The target is the PH domain of Opy1, a pleckstrin homology domain protein from Schizosaccharomyces pombe.

Target sequence: RVLKSGWLIKKGHATSTKKQLWAVLRRDQLSFYKDEKEYKTKFIFPTQDISAVAYYKEKSPKTFFLYLNEKIIRLIATSNEDAEEWVHVLRSTTG

Starting nanobody, numbered sequentially along the chain: EVQLVESGGGLVQPGGSLRLSCAASGGTYSDSVTGWFRQAPGKEREFVAAILLSSGVTAYADSVKGRFTISADNSKNTAYLQMNSLKPEDTAVYYCAKENSYWELDWGQGTLVTVSS

Modelled complex:
Amino acid sequence: RVLKSGWLIKKGHATSTKKQLWAVLRRDQLSFYKDEKEYKTKFIFPTQDISAVAYYKEKSPKTFFLYLNEKIIRLIATSNEDAEEWVHVLRSTTG
Amino acid sequence: EVQLVESGGGLVQPGGSLRLSCAASGGTYSDSVTGWFRQAPGKEREFVAAILLSSGVTAYADSVKGRFTISADNSKNTAYLQMNSLKPEDTAVYYCAKENSYWELDWGQGTLVTVSS
């Protein structure tokens, strides 16, 4: 069951500019696809691996951070409101 | 290429304190994150704390909130982890990590913290 899906820009890839990915959050995983057809998975992270979700609206608008076991993932939402919704649902899911 | 050197690890009794330092040399990016991770024997590496260098805003794993404090001195390219109220389960090798120009993490070699009576 999908808890939230939508476009996010993921920073931190070697292949040049930031890439917009279709993100899909389920209870047990956060998945990133090339597009909303979800045919090709780019990344999957188990939600249990997400140690903290941080959002610094006043310092970094639209941008939130996922802190995992060996990764820091920086994600840019389409708006501050969208970022707040992502952060809310991620915190509720990761606990 | 950024090189990271951790220091400050050691043996301490339960309830004690230690302060870890992470000195960075090489390029530093104003909006990068510096963080601390740890790996206990037989376990996977886990996130401990992070600081966004441009703003000073911090994040912590739930297991260390209220006990650990991360800070940074940008003029010295050094991040610190103040660890208070240490418990045996905090025993681990602590690694400093810093975002590079590809937004991947560069890692230090680690510093051992042992909490034992």

All structures and effects on binding here are computed predictions, not measurements.

With D to E at position 31, in CDR1, predicted binding stays level. The longer acid keeps the backbone hydrogen bond to target R74 but loses the salt bridge, while binder Y102 gains contact with target K10. That salt bridge appears dispensable, and the parent keeps D31.

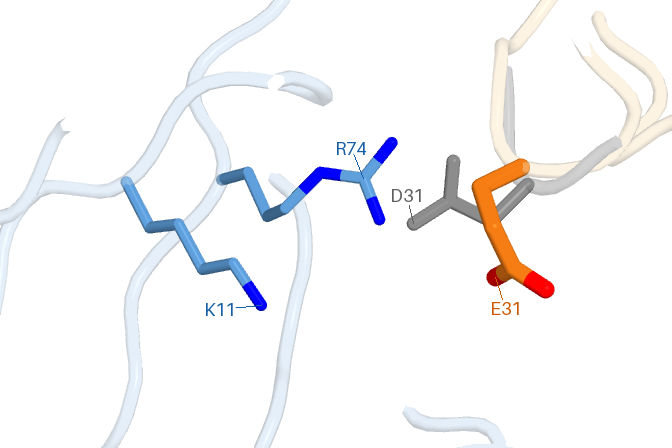
D to E at position 31 near target K11 and R74, with the old side chain gray, the new one orange and target residues blue. These views use one predicted model apiece and draw its polar contacts as dashes; the discussion ignores those that don't recur across predictions.

The variant with L to I at position 105, in CDR3, is predicted to bind far worse. L105 rests against target K71 and I72, whereas the variant cannot be placed reliably. Isoleucine branches closer to the backbone, which may fit poorly here.

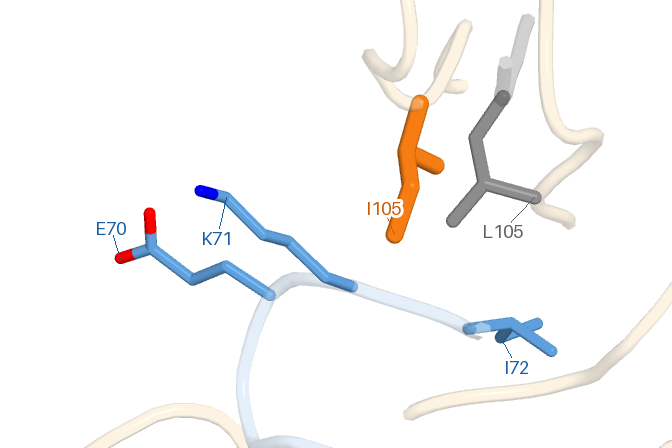
L to I at position 105, with target E70, K71 and I72.

For V to T at position 33, in CDR1, the call is unchanged binding. Valine touches target F65 and I72; threonine, similar in shape but polar, keeps only I72. The hydroxyl seems tolerated without helping, so V33 stays.

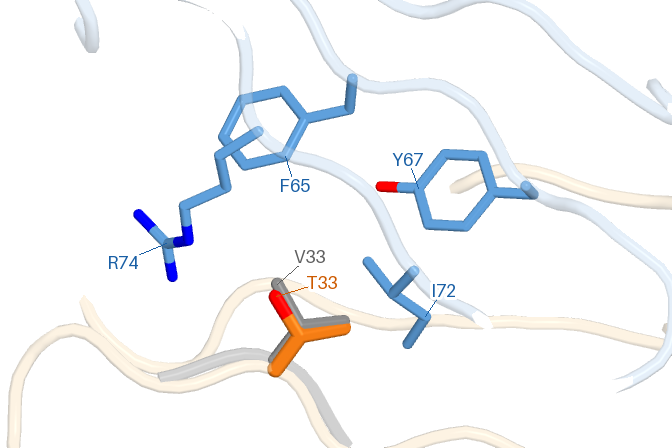
V to T at position 33, with target F65, Y67, I72 and R74.

Changing N to T at position 100, in CDR3, gives a stronger predicted binder, which becomes the parent. Asparagine has no consistent contact, and threonine only grazes target G12 and H13. Binder Y102 gains target K10, but it also does so in the E31 variant without benefit. The contacts explain little; threonine may instead help shape the loop.

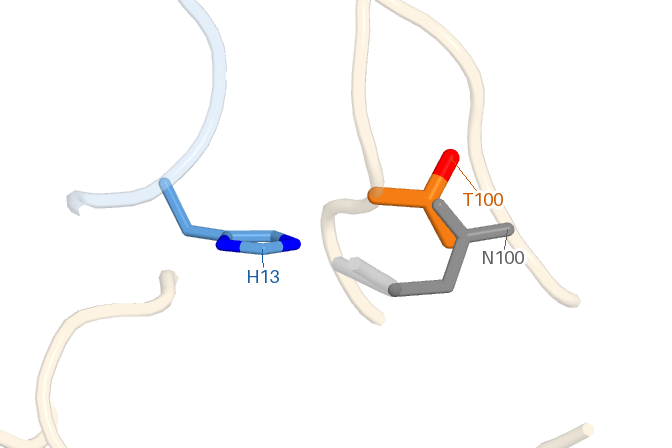
N to T at position 100, with target H13.

Predicted binding drops with W to F at position 103, in CDR3. In this parent, tryptophan lies against target K10, F32, F43, F45, I73 and L75 and hydrogen bonds to the R74 backbone. Phenylalanine loses F32, L75 and that bond. Binder D31 gains a salt bridge to target K11 and binder Y102 reaches target K19, but the smaller ring probably underfills this hydrophobic patch.

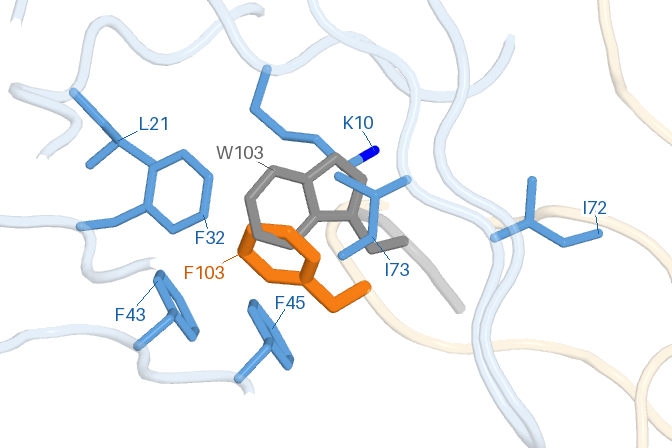
W to F at position 103, with target K10, F32, F43, F45 and I73.

The variant with L to Y at position 52, in CDR2, shows no predicted gain or loss. Tyrosine keeps leucine's contact with target F65, reaches S60 and R74, and hydrogen bonds to R74. Meanwhile, binder E44 loses its hydrogen bond to target N69, perhaps offsetting the gains. L52 stays.

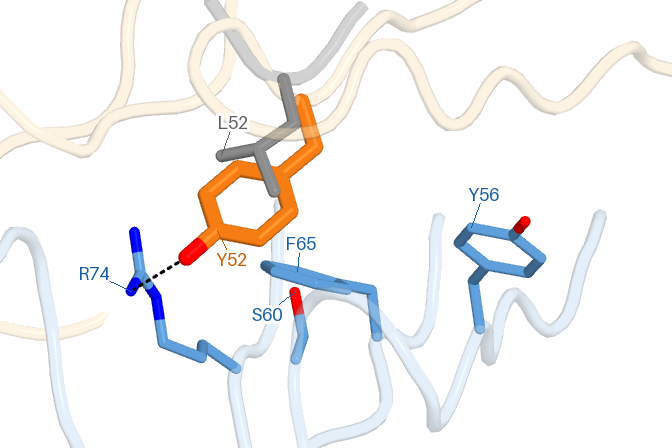
L to Y at position 52, with target Y56, S60, F65 and R74.

For V to L at position 33, the prediction is weaker binding. Both residues touch target F65 and I72, and binder Y29 even gains target H13, so the contacts do not explain the decline. Since threonine is tolerated, the site may prefer a small, beta-branched residue.

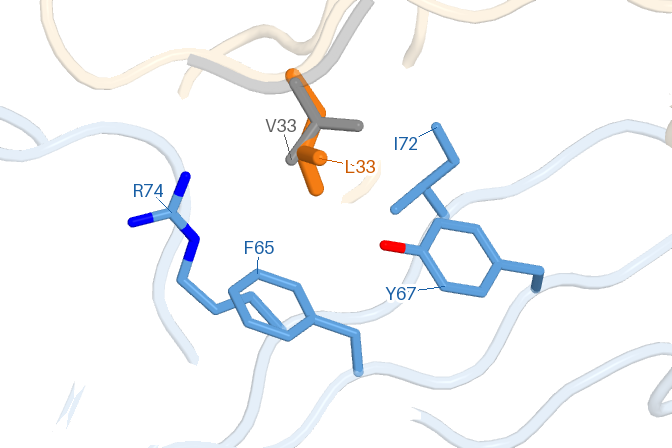
V to L at position 33, with target F65, Y67, I72 and R74.

Changing L to F at position 105 makes a much weaker predicted binder. Leucine's contacts with target K71 and I72 give way to an uncertain placement of the nanobody. The ring may be too bulky; as with isoleucine, being hydrophobic is not enough.

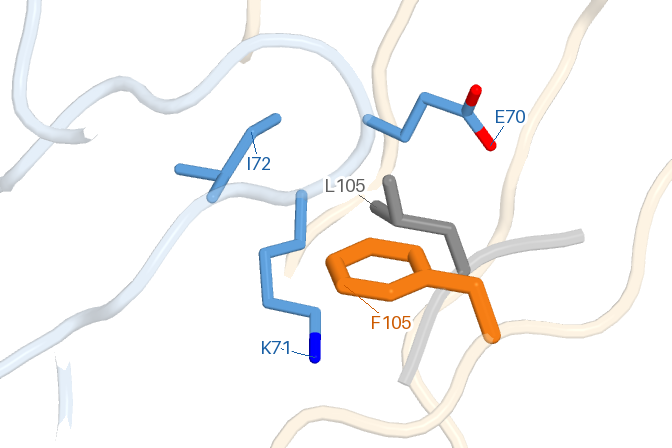
L to F at position 105, with target E70, K71 and I72.

With L to P at position 105, predicted binding rises, and this variant becomes the parent. Proline trades target K71 and I72 for E70. Binder E99 now lies against target I72 and R74, and binder D31 against target H13. In exchange, binder Y102 loses its packing on target K10, and binder W103 loses target L75 and its hydrogen bond to R74. Compact and rigid, proline may set CDR3 in a favorable shape that leucine, isoleucine and phenylalanine do not.

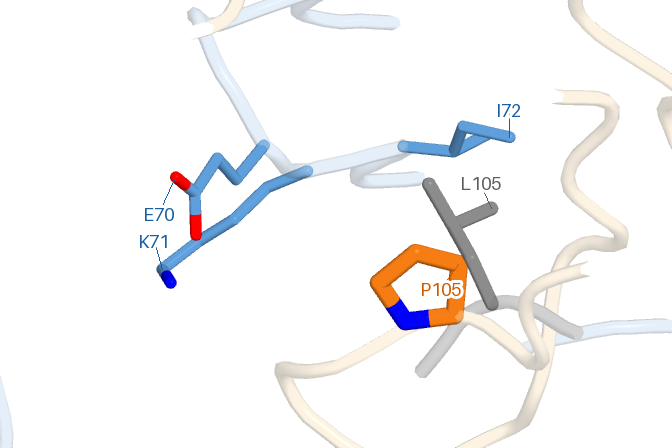
L to P at position 105, with target E70, K71 and I72.

The variant with A to L at position 59, at the end of CDR2, is expected to bind far worse. Alanine sits against target Y67, while leucine leaves no dependable model of the complex. There is probably little room beyond a methyl group.

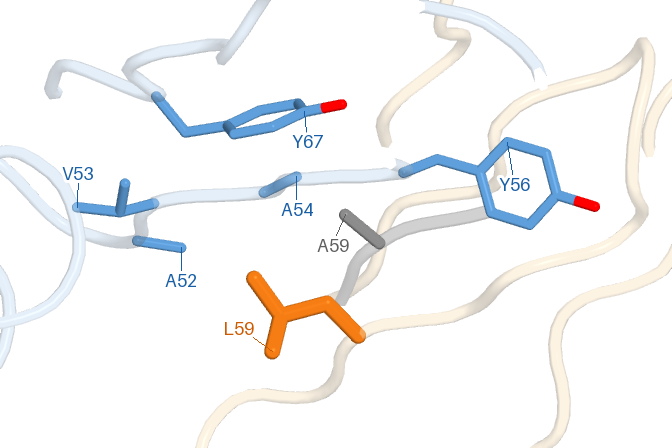
A to L at position 59, with target A52, A54, Y56 and Y67.

For D to Q at position 31, the call is sharply weakened binding. In this parent, aspartate touches target H13 and A14, hydrogen bonds to the A14 backbone, and bonds through its own backbone to target R74. With glutamine, the pose is uncertain. Similarly sized glutamate is tolerated in the starting design, so negative charge may matter near this basic surface, even without a salt bridge.

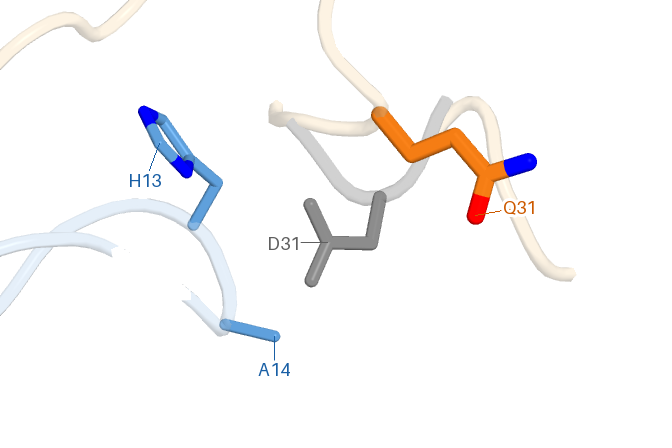
D to Q at position 31, with the variant laid onto the parent's pose beside target H13 and A14.

Changing E to T at position 99, in CDR3, yields a far weaker predicted binder. Glutamate touches target G12, I72 and R74 and forms a salt bridge with R74; the variant has no trustworthy pose. Threonine likely lacks both the reach and the charge for this role.

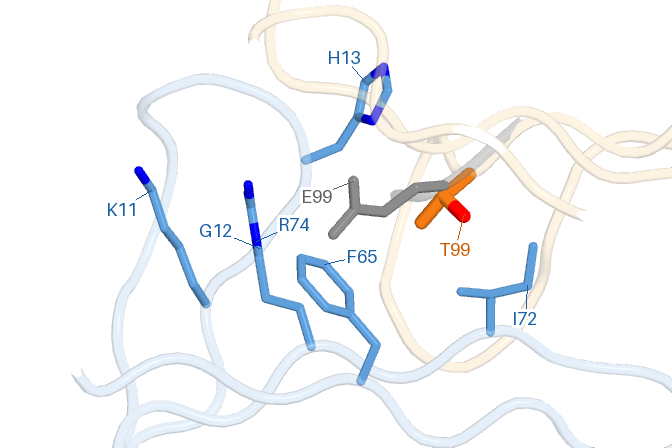
E to T at position 99, with target G12, I72 and R74.

Predicted binding holds steady with V to G at position 57, in CDR2. Valine leans on target Y56, which glycine merely brushes. Binder L52 picks up contact with Y56 and may compensate. The parent keeps V57.

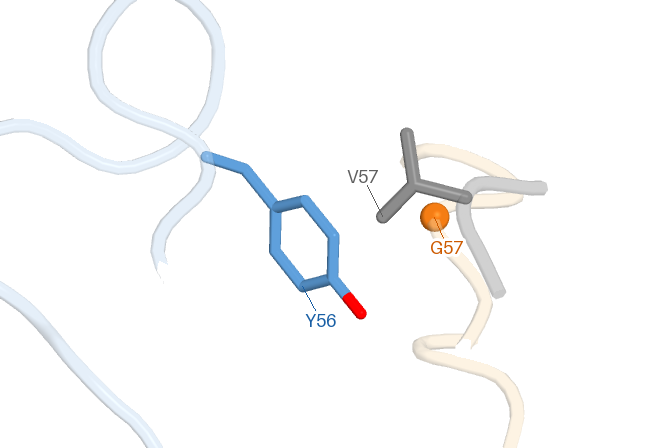
V to G at position 57, with target Y56.

The variant with S to H at position 55, in CDR2, is predicted to bind about as well as the parent. Both residues touch target K59, though binder W103 loses target F45. This spot beside a flexible lysine seems to accept a ring without rewarding it, and S55 stays.

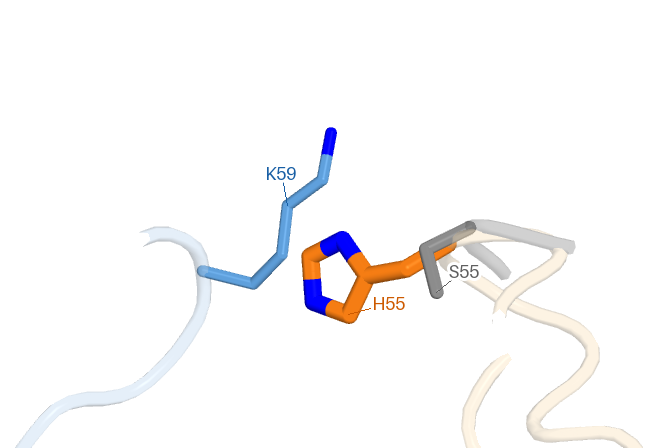
S to H at position 55, with target K59.

For A to W at position 50, in CDR2, the prediction is a large loss of binding. Alanine nestles against target Y67, and with tryptophan the nanobody finds no convincing placement. As at position 59, a larger side chain probably crowds a close fit.

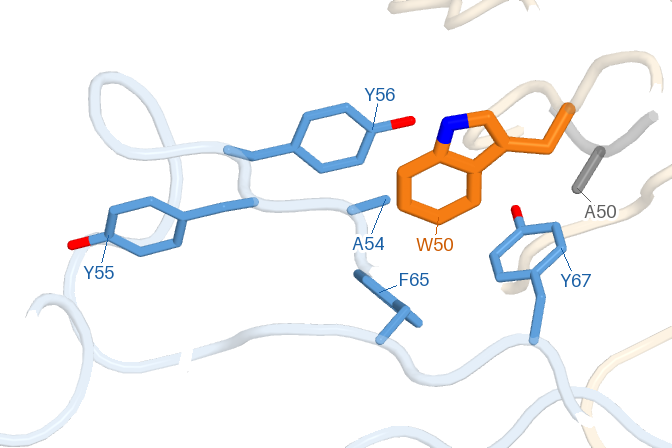
A to W at position 50, with target A54, Y56, F65 and Y67.

Changing V to L at position 33, now alongside T100 and P105, again gives a weaker predicted binder. Both residues touch target F65, Y67 and I72. Binder S32 gains target H13 and binder T100 gains a backbone hydrogen bond to target K10, but binder D31 loses its H13 contact and its bond to A14. The longer side chain may nudge CDR1 out of place.

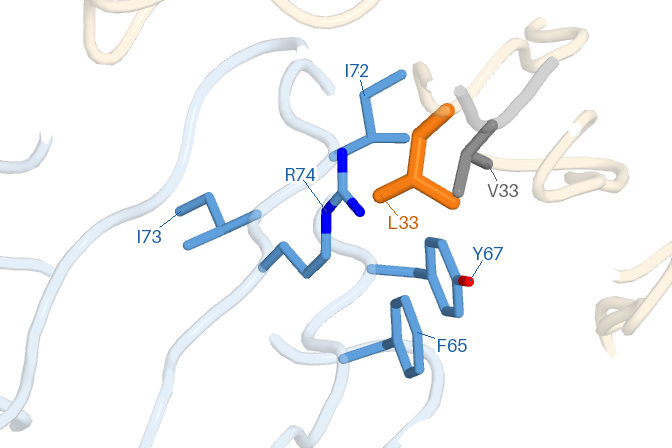
V to L at position 33, with target F65, Y67, I72 and R74.

The best design carries N to T at position 100 and L to P at position 105. It is predicted to bind far better than the starting nanobody, with a confidently modelled interface.

Final sequence: EVQLVESGGGLVQPGGSLRLSCAASGGTYSDSVTGWFRQAPGKEREFVAAILLSSGVTAYADSVKGRFTISADNSKNTAYLQMNSLKPEDTAVYYCAKETSYWEPDWGQGTLVTVSS

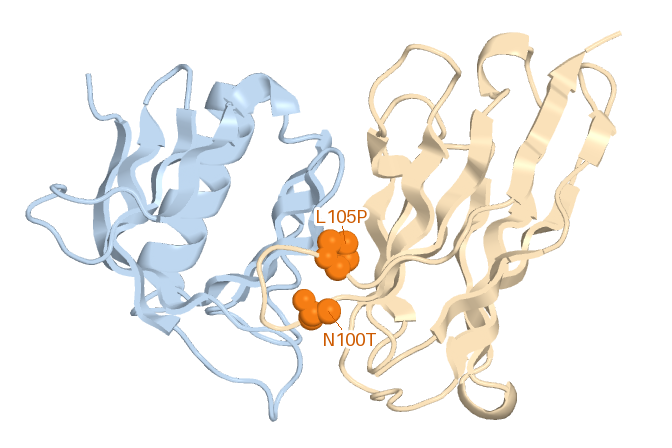
The final complex, with the target pale blue, the binder pale orange and the changed side chains as orange spheres.

For this target, the predictions favor a large aromatic, W103, against the patch around target F32, F43, F45 and I73. They favor acids at binder positions 31 and 99, near target H13 and R74, with T100 and P105 possibly shaping CDR3. Facing target F65, Y67 and I72, small side chains do best: valine or threonine at 33 and alanine at 50 and 59. Binder framework residues F37, R45, F47 and W107 also contact the target but are untested, while positions 52, 55 and 57 tolerate the changes tried without gain. The predictions argue against extra bulk at 33, 50 or 59, neutral replacements for the two acids, a smaller ring at 103, and isoleucine or phenylalanine at 105.